Client: The target is an FHA domain-containing protein from uncultured Acetatifactor sp.: MEDLEQPSLSVGKKKGEVDLVLQDASVSRMHARITNEEGDAYLEDLNSTNGTFQNGQRMRPYEKKKLAEGDEIRFGKVVFIFR

The starting nanobody, numbered sequentially, is: QVQLVESGGGLVQAGGSLRLSCAASGRTSSAYMMGWFRQAQGKEREFVATIFRKIGLVYYTNSVKGRFTISRDDATNTVYLQMNSLKPEDTAIYYCAANTKKKFDINELPAIAHYWGQGTQVTVSS

A model of the two together, with the target as the first chain:
Amino acid sequence: MEDLEQPSLSVGKKKGEVDLVLQDASVSRMHARITNEEGDAYLEDLNSTNGTFQNGQRMRPYEKKKLAEGDEIRFGKVVFIFR
Amino acid sequence: QVQLVESGGGLVQAGGSLRLSCAASGRTSSAYMMGWFRQAQGKEREFVATIFRKIGLVYYTNSVKGRFTISRDDATNTVYLQMNSLKPEDTAIYYCAANTKKKFDINELPAIAHYWGQGTQVTVSS
Repeated sequence: MEDLEQPSLSVGKKKGEVDLVLQDASVSRMHARITNEEGDAYLEDLNSTNGTFQNGQRMRPYEKKKLAEGDEIRFGKVVFIFR
Repeated sequence: QVQLVESGGGLVQAGGSLRLSCAASGRTSSAYMMGWFRQAQGKEREFVATIFRKIGLVYYTNSVKGRFTISRDDATNTVYLQMNSLKPEDTAIYYCAANTKKKFDINELPAIAHYWGQGTQVTVSS
């Protein structure tokens, strides 16, 4: 069963409470979530203190936005690329 | 089980480029993360780049940002590391790694990898 598609990934600082742990002072306990919906990936900020950014633009709390190839995603100060 | 085989290493002059490949076989659908680590002689193995296969997130160590690009080909279960603007400091054995756990801590990546390739030598001369 573990070889099935992962429909969501929670991101945050608190080990044991999220799927992807980022141990950085700028990251909230429950910072953001990425979900797969019908083959598309969506990014959602979970009212983070220092923000979730897509290509340098700060997302509004609980705003859910579609990710595109090459997007830069930043959780606080921690940077990822979406491919 | 997952098996990983690296290729593409070699000797190159500073400023040059190399492309590493990592072919995965076995139960590859359970490998949620694949990535690259490197170990220079006399040093600890260190993280280089990773891709979270199902979500499409990519993360790089700071020293390689802008120079290295990790990518994947899901049809062939292969992950690539395109290495540009190579420096003598990039000289190391490069290892492909995979993790089959769905939960992980980015700060603990070296300790959480379940499967490792045999490594490919990259040597950058000045």

Consultant: None of these binders has been made or assayed, so all structures and outcomes are predictions.

Client: The first candidate is Val58Thr. In the binder's CDR2, Val58 pairs its backbone with target Ile81 and rests against Ile81 and Arg83. What happens?

Consultant: Predicted binding is stronger. Threonine keeps the pairing and adds a hydrogen bond to the Ile81 backbone, so a hydroxyl probably suits this strand edge. Binder Thr69 gains contact with target Arg83, while binder Arg72 loses its bond there. This becomes the parent, the design that further replacements build on.

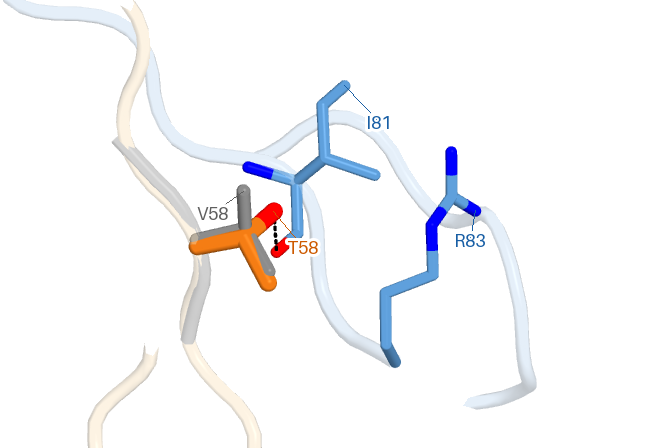
Val58Thr beside target Ile81 and Arg83, with the old side chain gray, the new one orange and target residues blue. Each close-up shows one of several predicted models, with close polar atoms joined by dashes; the text goes by what most predictions agree on, which may be fewer bonds.

Client: And Ser30Asn in CDR1, where the serine only grazes target Leu4?

Consultant: Expected affinity is about the same, and the parent stays. Asn30 finds no lasting contact, which suggests a peripheral position.

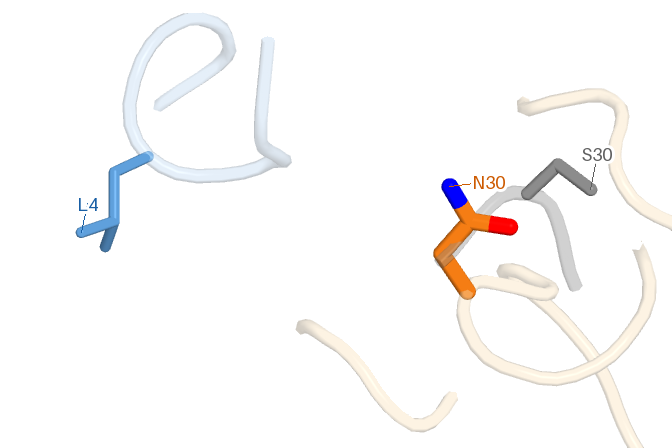
Ser30Asn near target Leu4.

Client: What about Tyr32Arg+Leu57Phe? Binder Tyr32 lies against target Leu4, and binder Leu57 against target Ile34 and Phe80.

Consultant: The pair is predicted to destabilize the complex and is dropped. Arg32 has no steady partner, while Phe57 additionally reaches target Leu67, Ile73, Phe75 and Phe82. Lost tyrosine packing or crowding by the new ring could be responsible; this candidate cannot separate them.

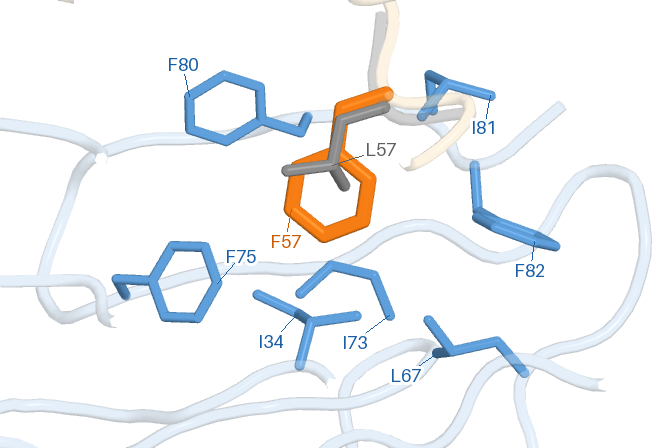
Leu57Phe among target Ile34, Leu67, Ile73, Phe75, Phe80 and Phe82.

Client: In CDR3, Lys103 leans on target Asp19. How does Lys103Glu fare?

Consultant: It is expected to enhance affinity and joins the parent. Glu103 hydrogen-bonds to the backbone of target Gly16. With target Lys15 nearby, removing a positive charge may relieve repulsion.

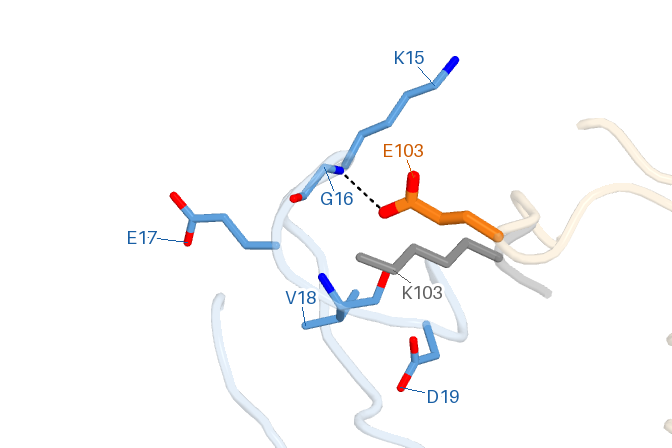
Lys103Glu beside target Lys15, Gly16 and Asp19.

Client: Next is Ser29Arg+Thr58Val. Ser29 in CDR1 brushes target Glu2, and Thr58 in CDR2 bonds to target Ile81.

Consultant: Predicted binding is weaker, so neither is kept. Arg29 only skims target Leu4, and Val58 lacks the side-chain hydrogen bond. The reversion is the likelier cause, given the earlier comparison of valine and threonine alone.

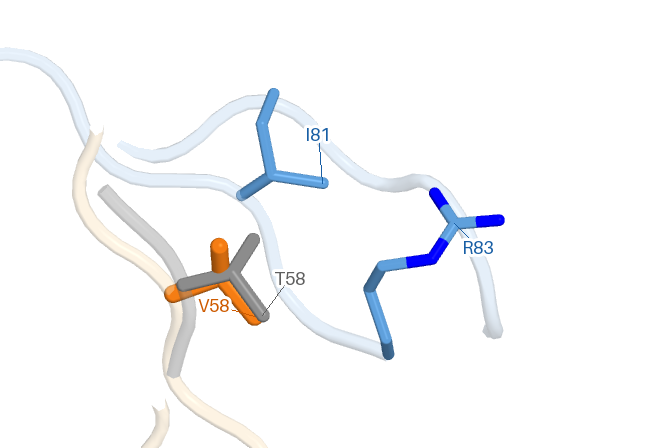
Thr58Val beside target Ile81 and Arg83.

Client: What does Lys102Tyr do? This CDR3 lysine hardly reaches target Asp19.

Consultant: Predicted binding is essentially unchanged, and the parent stands. Tyr102 meets target Leu20 and pairs its backbone with Val21, but the binder shifts and its Phe104 loses a backbone bond to target Asp19. Gains and losses may cancel.

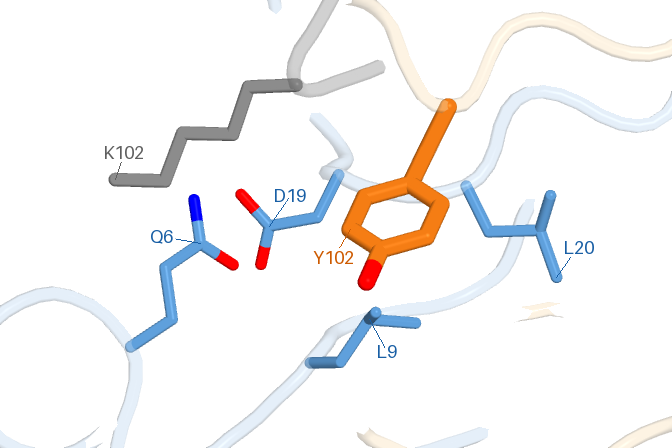
Lys102Tyr near target Leu9, Asp19 and Leu20, with the old binder overlaid on the new pose.

Client: And Thr58His, replacing the threonine that bonds to target Ile81 and touches Arg83?

Consultant: It is expected to reduce affinity sharply, so threonine stays. His58 retains the backbone pairing and Arg83 contact, but not the extra hydrogen bond. Its ring probably fits the strand edge less well than a small, branched side chain.

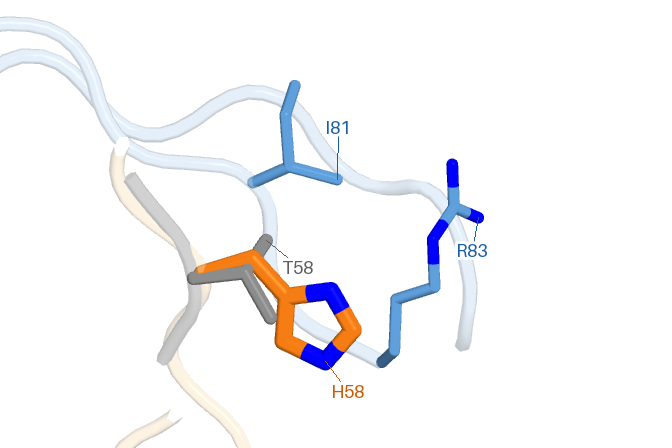
Thr58His beside target Ile81 and Arg83.

Client: Phe104 in CDR3 makes backbone bonds with target Asp19 and Val21 and covers Leu20. What comes of Phe104Pro?

Consultant: This replacement is predicted to destabilize the complex and is set aside. Of those contacts, only the Val21 bond survives. Proline has no backbone NH to donate, which likely explains the lost Asp19 bond.

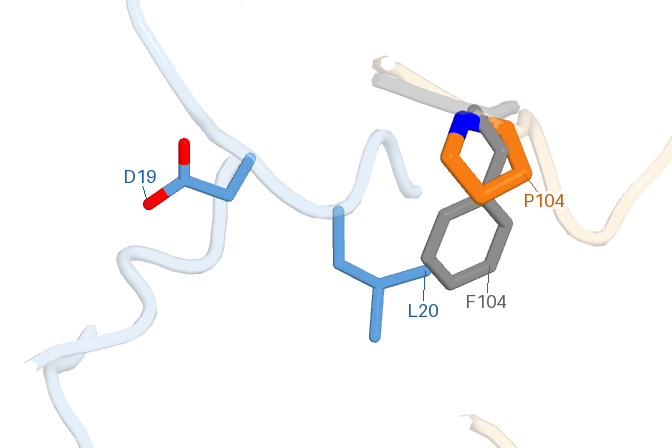
Phe104Pro beside target Asp19 and Leu20.

Client: How about Gly56Ala in CDR2, where glycine shares a backbone bond with target Arg83?

Consultant: Predicted binding is weaker, and glycine remains. Alanine keeps the bond and even adds packing against Arg83, so the contacts don't explain it. The turn may need a conformation that glycine adopts more easily.

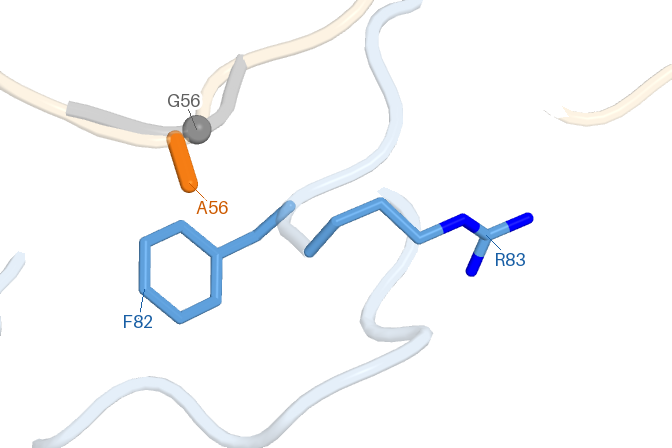
Gly56Ala beside target Phe82 and Arg83.

Client: Nearby, binder Tyr59 sits against target Phe80. What about Tyr59Ile?

Consultant: Predicted binding is much weaker, so the parent is retained. Ile59 still touches Phe80, though binder Thr69 loses contact with target Arg83. A flat aromatic ring plausibly matches Phe80 better than a branched chain.

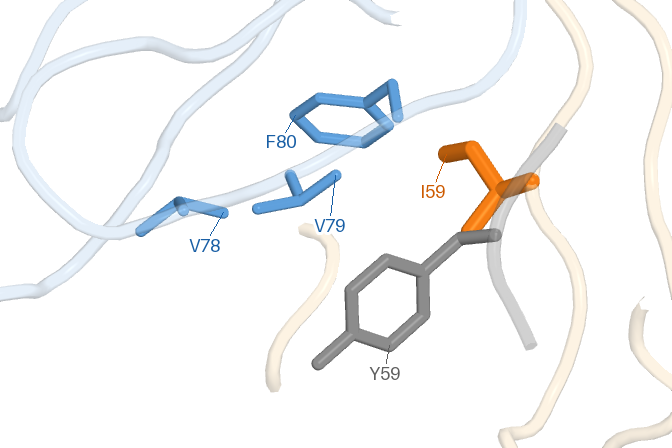
Tyr59Ile beside target Val78, Val79 and Phe80.

Client: Met33Thr+Ala113Phe changes CDR1 and CDR3 residues that have no steady target contact. What is the result?

Consultant: The pair is predicted to stabilize the complex greatly, and both enter the parent. Neither new residue engages the target, and binder Phe104 loses its packing with target Leu20, so the contacts offer no explanation. The loops may be better supported internally, but neither replacement can be credited alone.

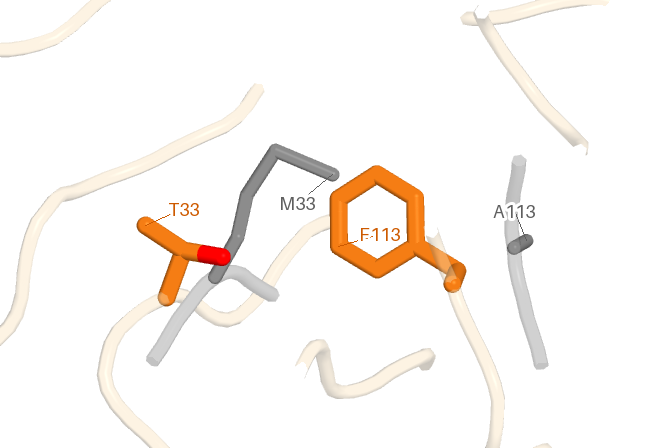
Met33Thr+Ala113Phe, with no target residue close enough to draw.

Client: In this parent, Lys102 rests against target Asp19. And Lys102Phe?

Consultant: It is expected to reduce affinity greatly and is discarded. Phe102 adds contacts with target Leu9, Leu20 and Val21, but binder Phe52 loses target Leu9, and binder Tyr32 and Lys54 lose target Gln6. The ring may displace its neighbors. Tyrosine also trades contacts, at no net cost, but in a different parent.

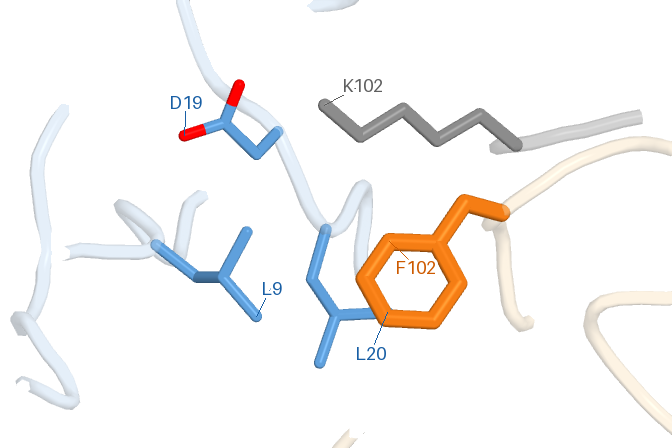
Lys102Phe near target Leu9, Asp19 and Leu20, with the old binder overlaid on the new pose.

Client: Glu108 in CDR3 forms a salt bridge with target Lys15. Does Glu108Asp matter?

Consultant: Expected affinity holds level, and Glu108 stays. Aspartate makes the same bridge, suggesting that either length can deliver the charge.

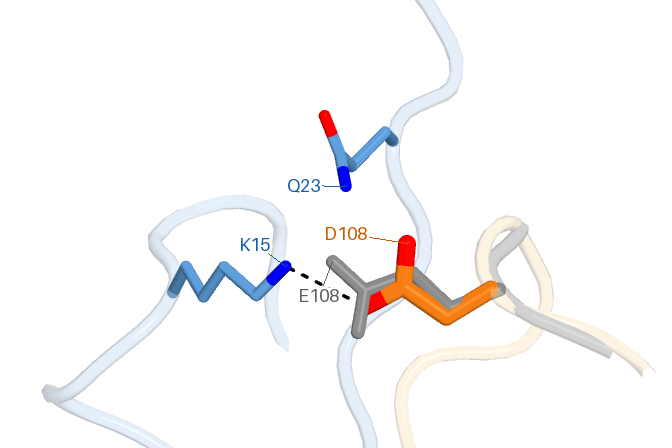
Glu108Asp near target Lys15 and Gln23.

Client: What about Leu57Phe alone, at the leucine touching target Ile34 and Phe80?

Consultant: It is predicted to destabilize the complex severely, so leucine is kept. The ring again reaches more of the hydrophobic pocket, but binder Tyr32, Lys54 and Ile55 all lose target Gln6. The extra bulk probably disturbs how the surrounding loops sit.

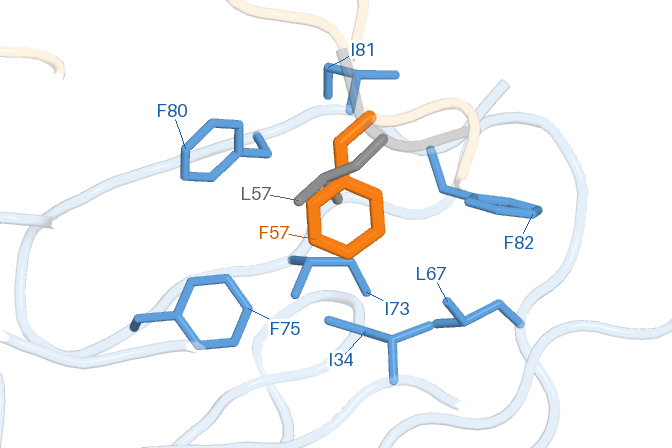
Leu57Phe among target Ile34, Leu67, Ile73, Phe75, Phe80 and Phe82.

Client: Binder Glu103 now forms a salt bridge with target Lys15, bonds to Gly16 and touches Val21. How does Glu103Val compare?

Consultant: Predicted binding hardly moves, leaving the parent as it is. Valine only grazes target Val18, Asp19 and Val21, while binder Phe104 regains target Leu20. The earlier gain may therefore owe more to removing lysine than to glutamate's own bonds.

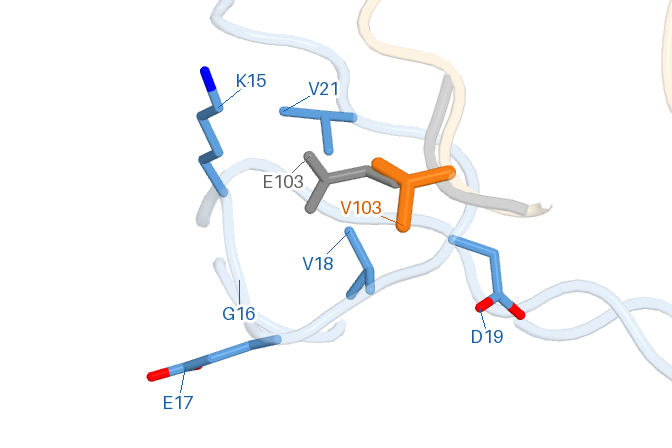
Glu103Val near target Lys15, Gly16, Val18, Asp19 and Val21.

Client: And Lys54Leu? This CDR2 lysine lies along target Leu4 and Gln6, and its backbone bonds to target Asn36.

Consultant: That is expected to reduce affinity and is not adopted. Leu54 touches target Leu4, Glu5 and Gln6, but the Asn36 bond disappears. A flexible, charged side chain may better suit this largely polar, acidic stretch.

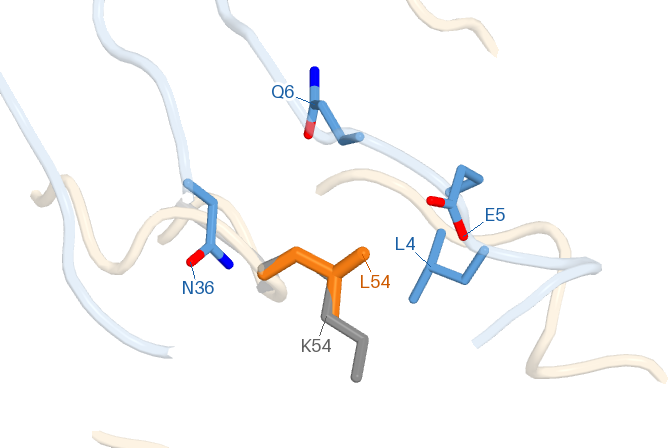
Lys54Leu near target Leu4, Glu5, Gln6 and Asn36.

Client: Which design comes out best overall?

Consultant: Met33Thr+Val58Thr+Lys103Glu+Ala113Phe, whose interface is confidently modelled and whose predicted binding is far stronger than the starting nanobody's: QVQLVESGGGLVQAGGSLRLSCAASGRTSSAYTMGWFRQAQGKEREFVATIFRKIGLTYYTNSVKGRFTISRDDATNTVYLQMNSLKPEDTAIYYCAANTKKEFDINELPAIFHYWGQGTQVTVSS

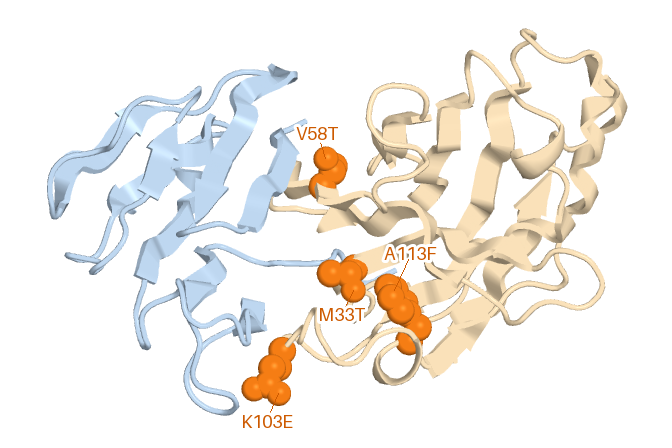
The final complex, with the target pale blue, the binder pale orange and the replaced side chains as orange spheres.

Client: So what does this target want from a binder?

Consultant: The predictions favor backbone pairing at two sites: binder Gly56 and Thr58 with target Arg83 and Ile81, and binder Phe104 and Ile106 along target Asp19 to Val21. In CDR2, they prefer lysine at 54, glycine at 56, a moderately sized aliphatic at 57, threonine's hydroxyl at 58 and an aromatic at 59. Near target Lys15, they accept either acid at binder position 108 and favor glutamate or valine over lysine at 103. Away from the interface, they favor binder Thr33 and Phe113 together.

They argue against proline at 104, histidine at 58 and phenylalanine at 57 or 102, where extra contacts come at the expense of neighboring ones.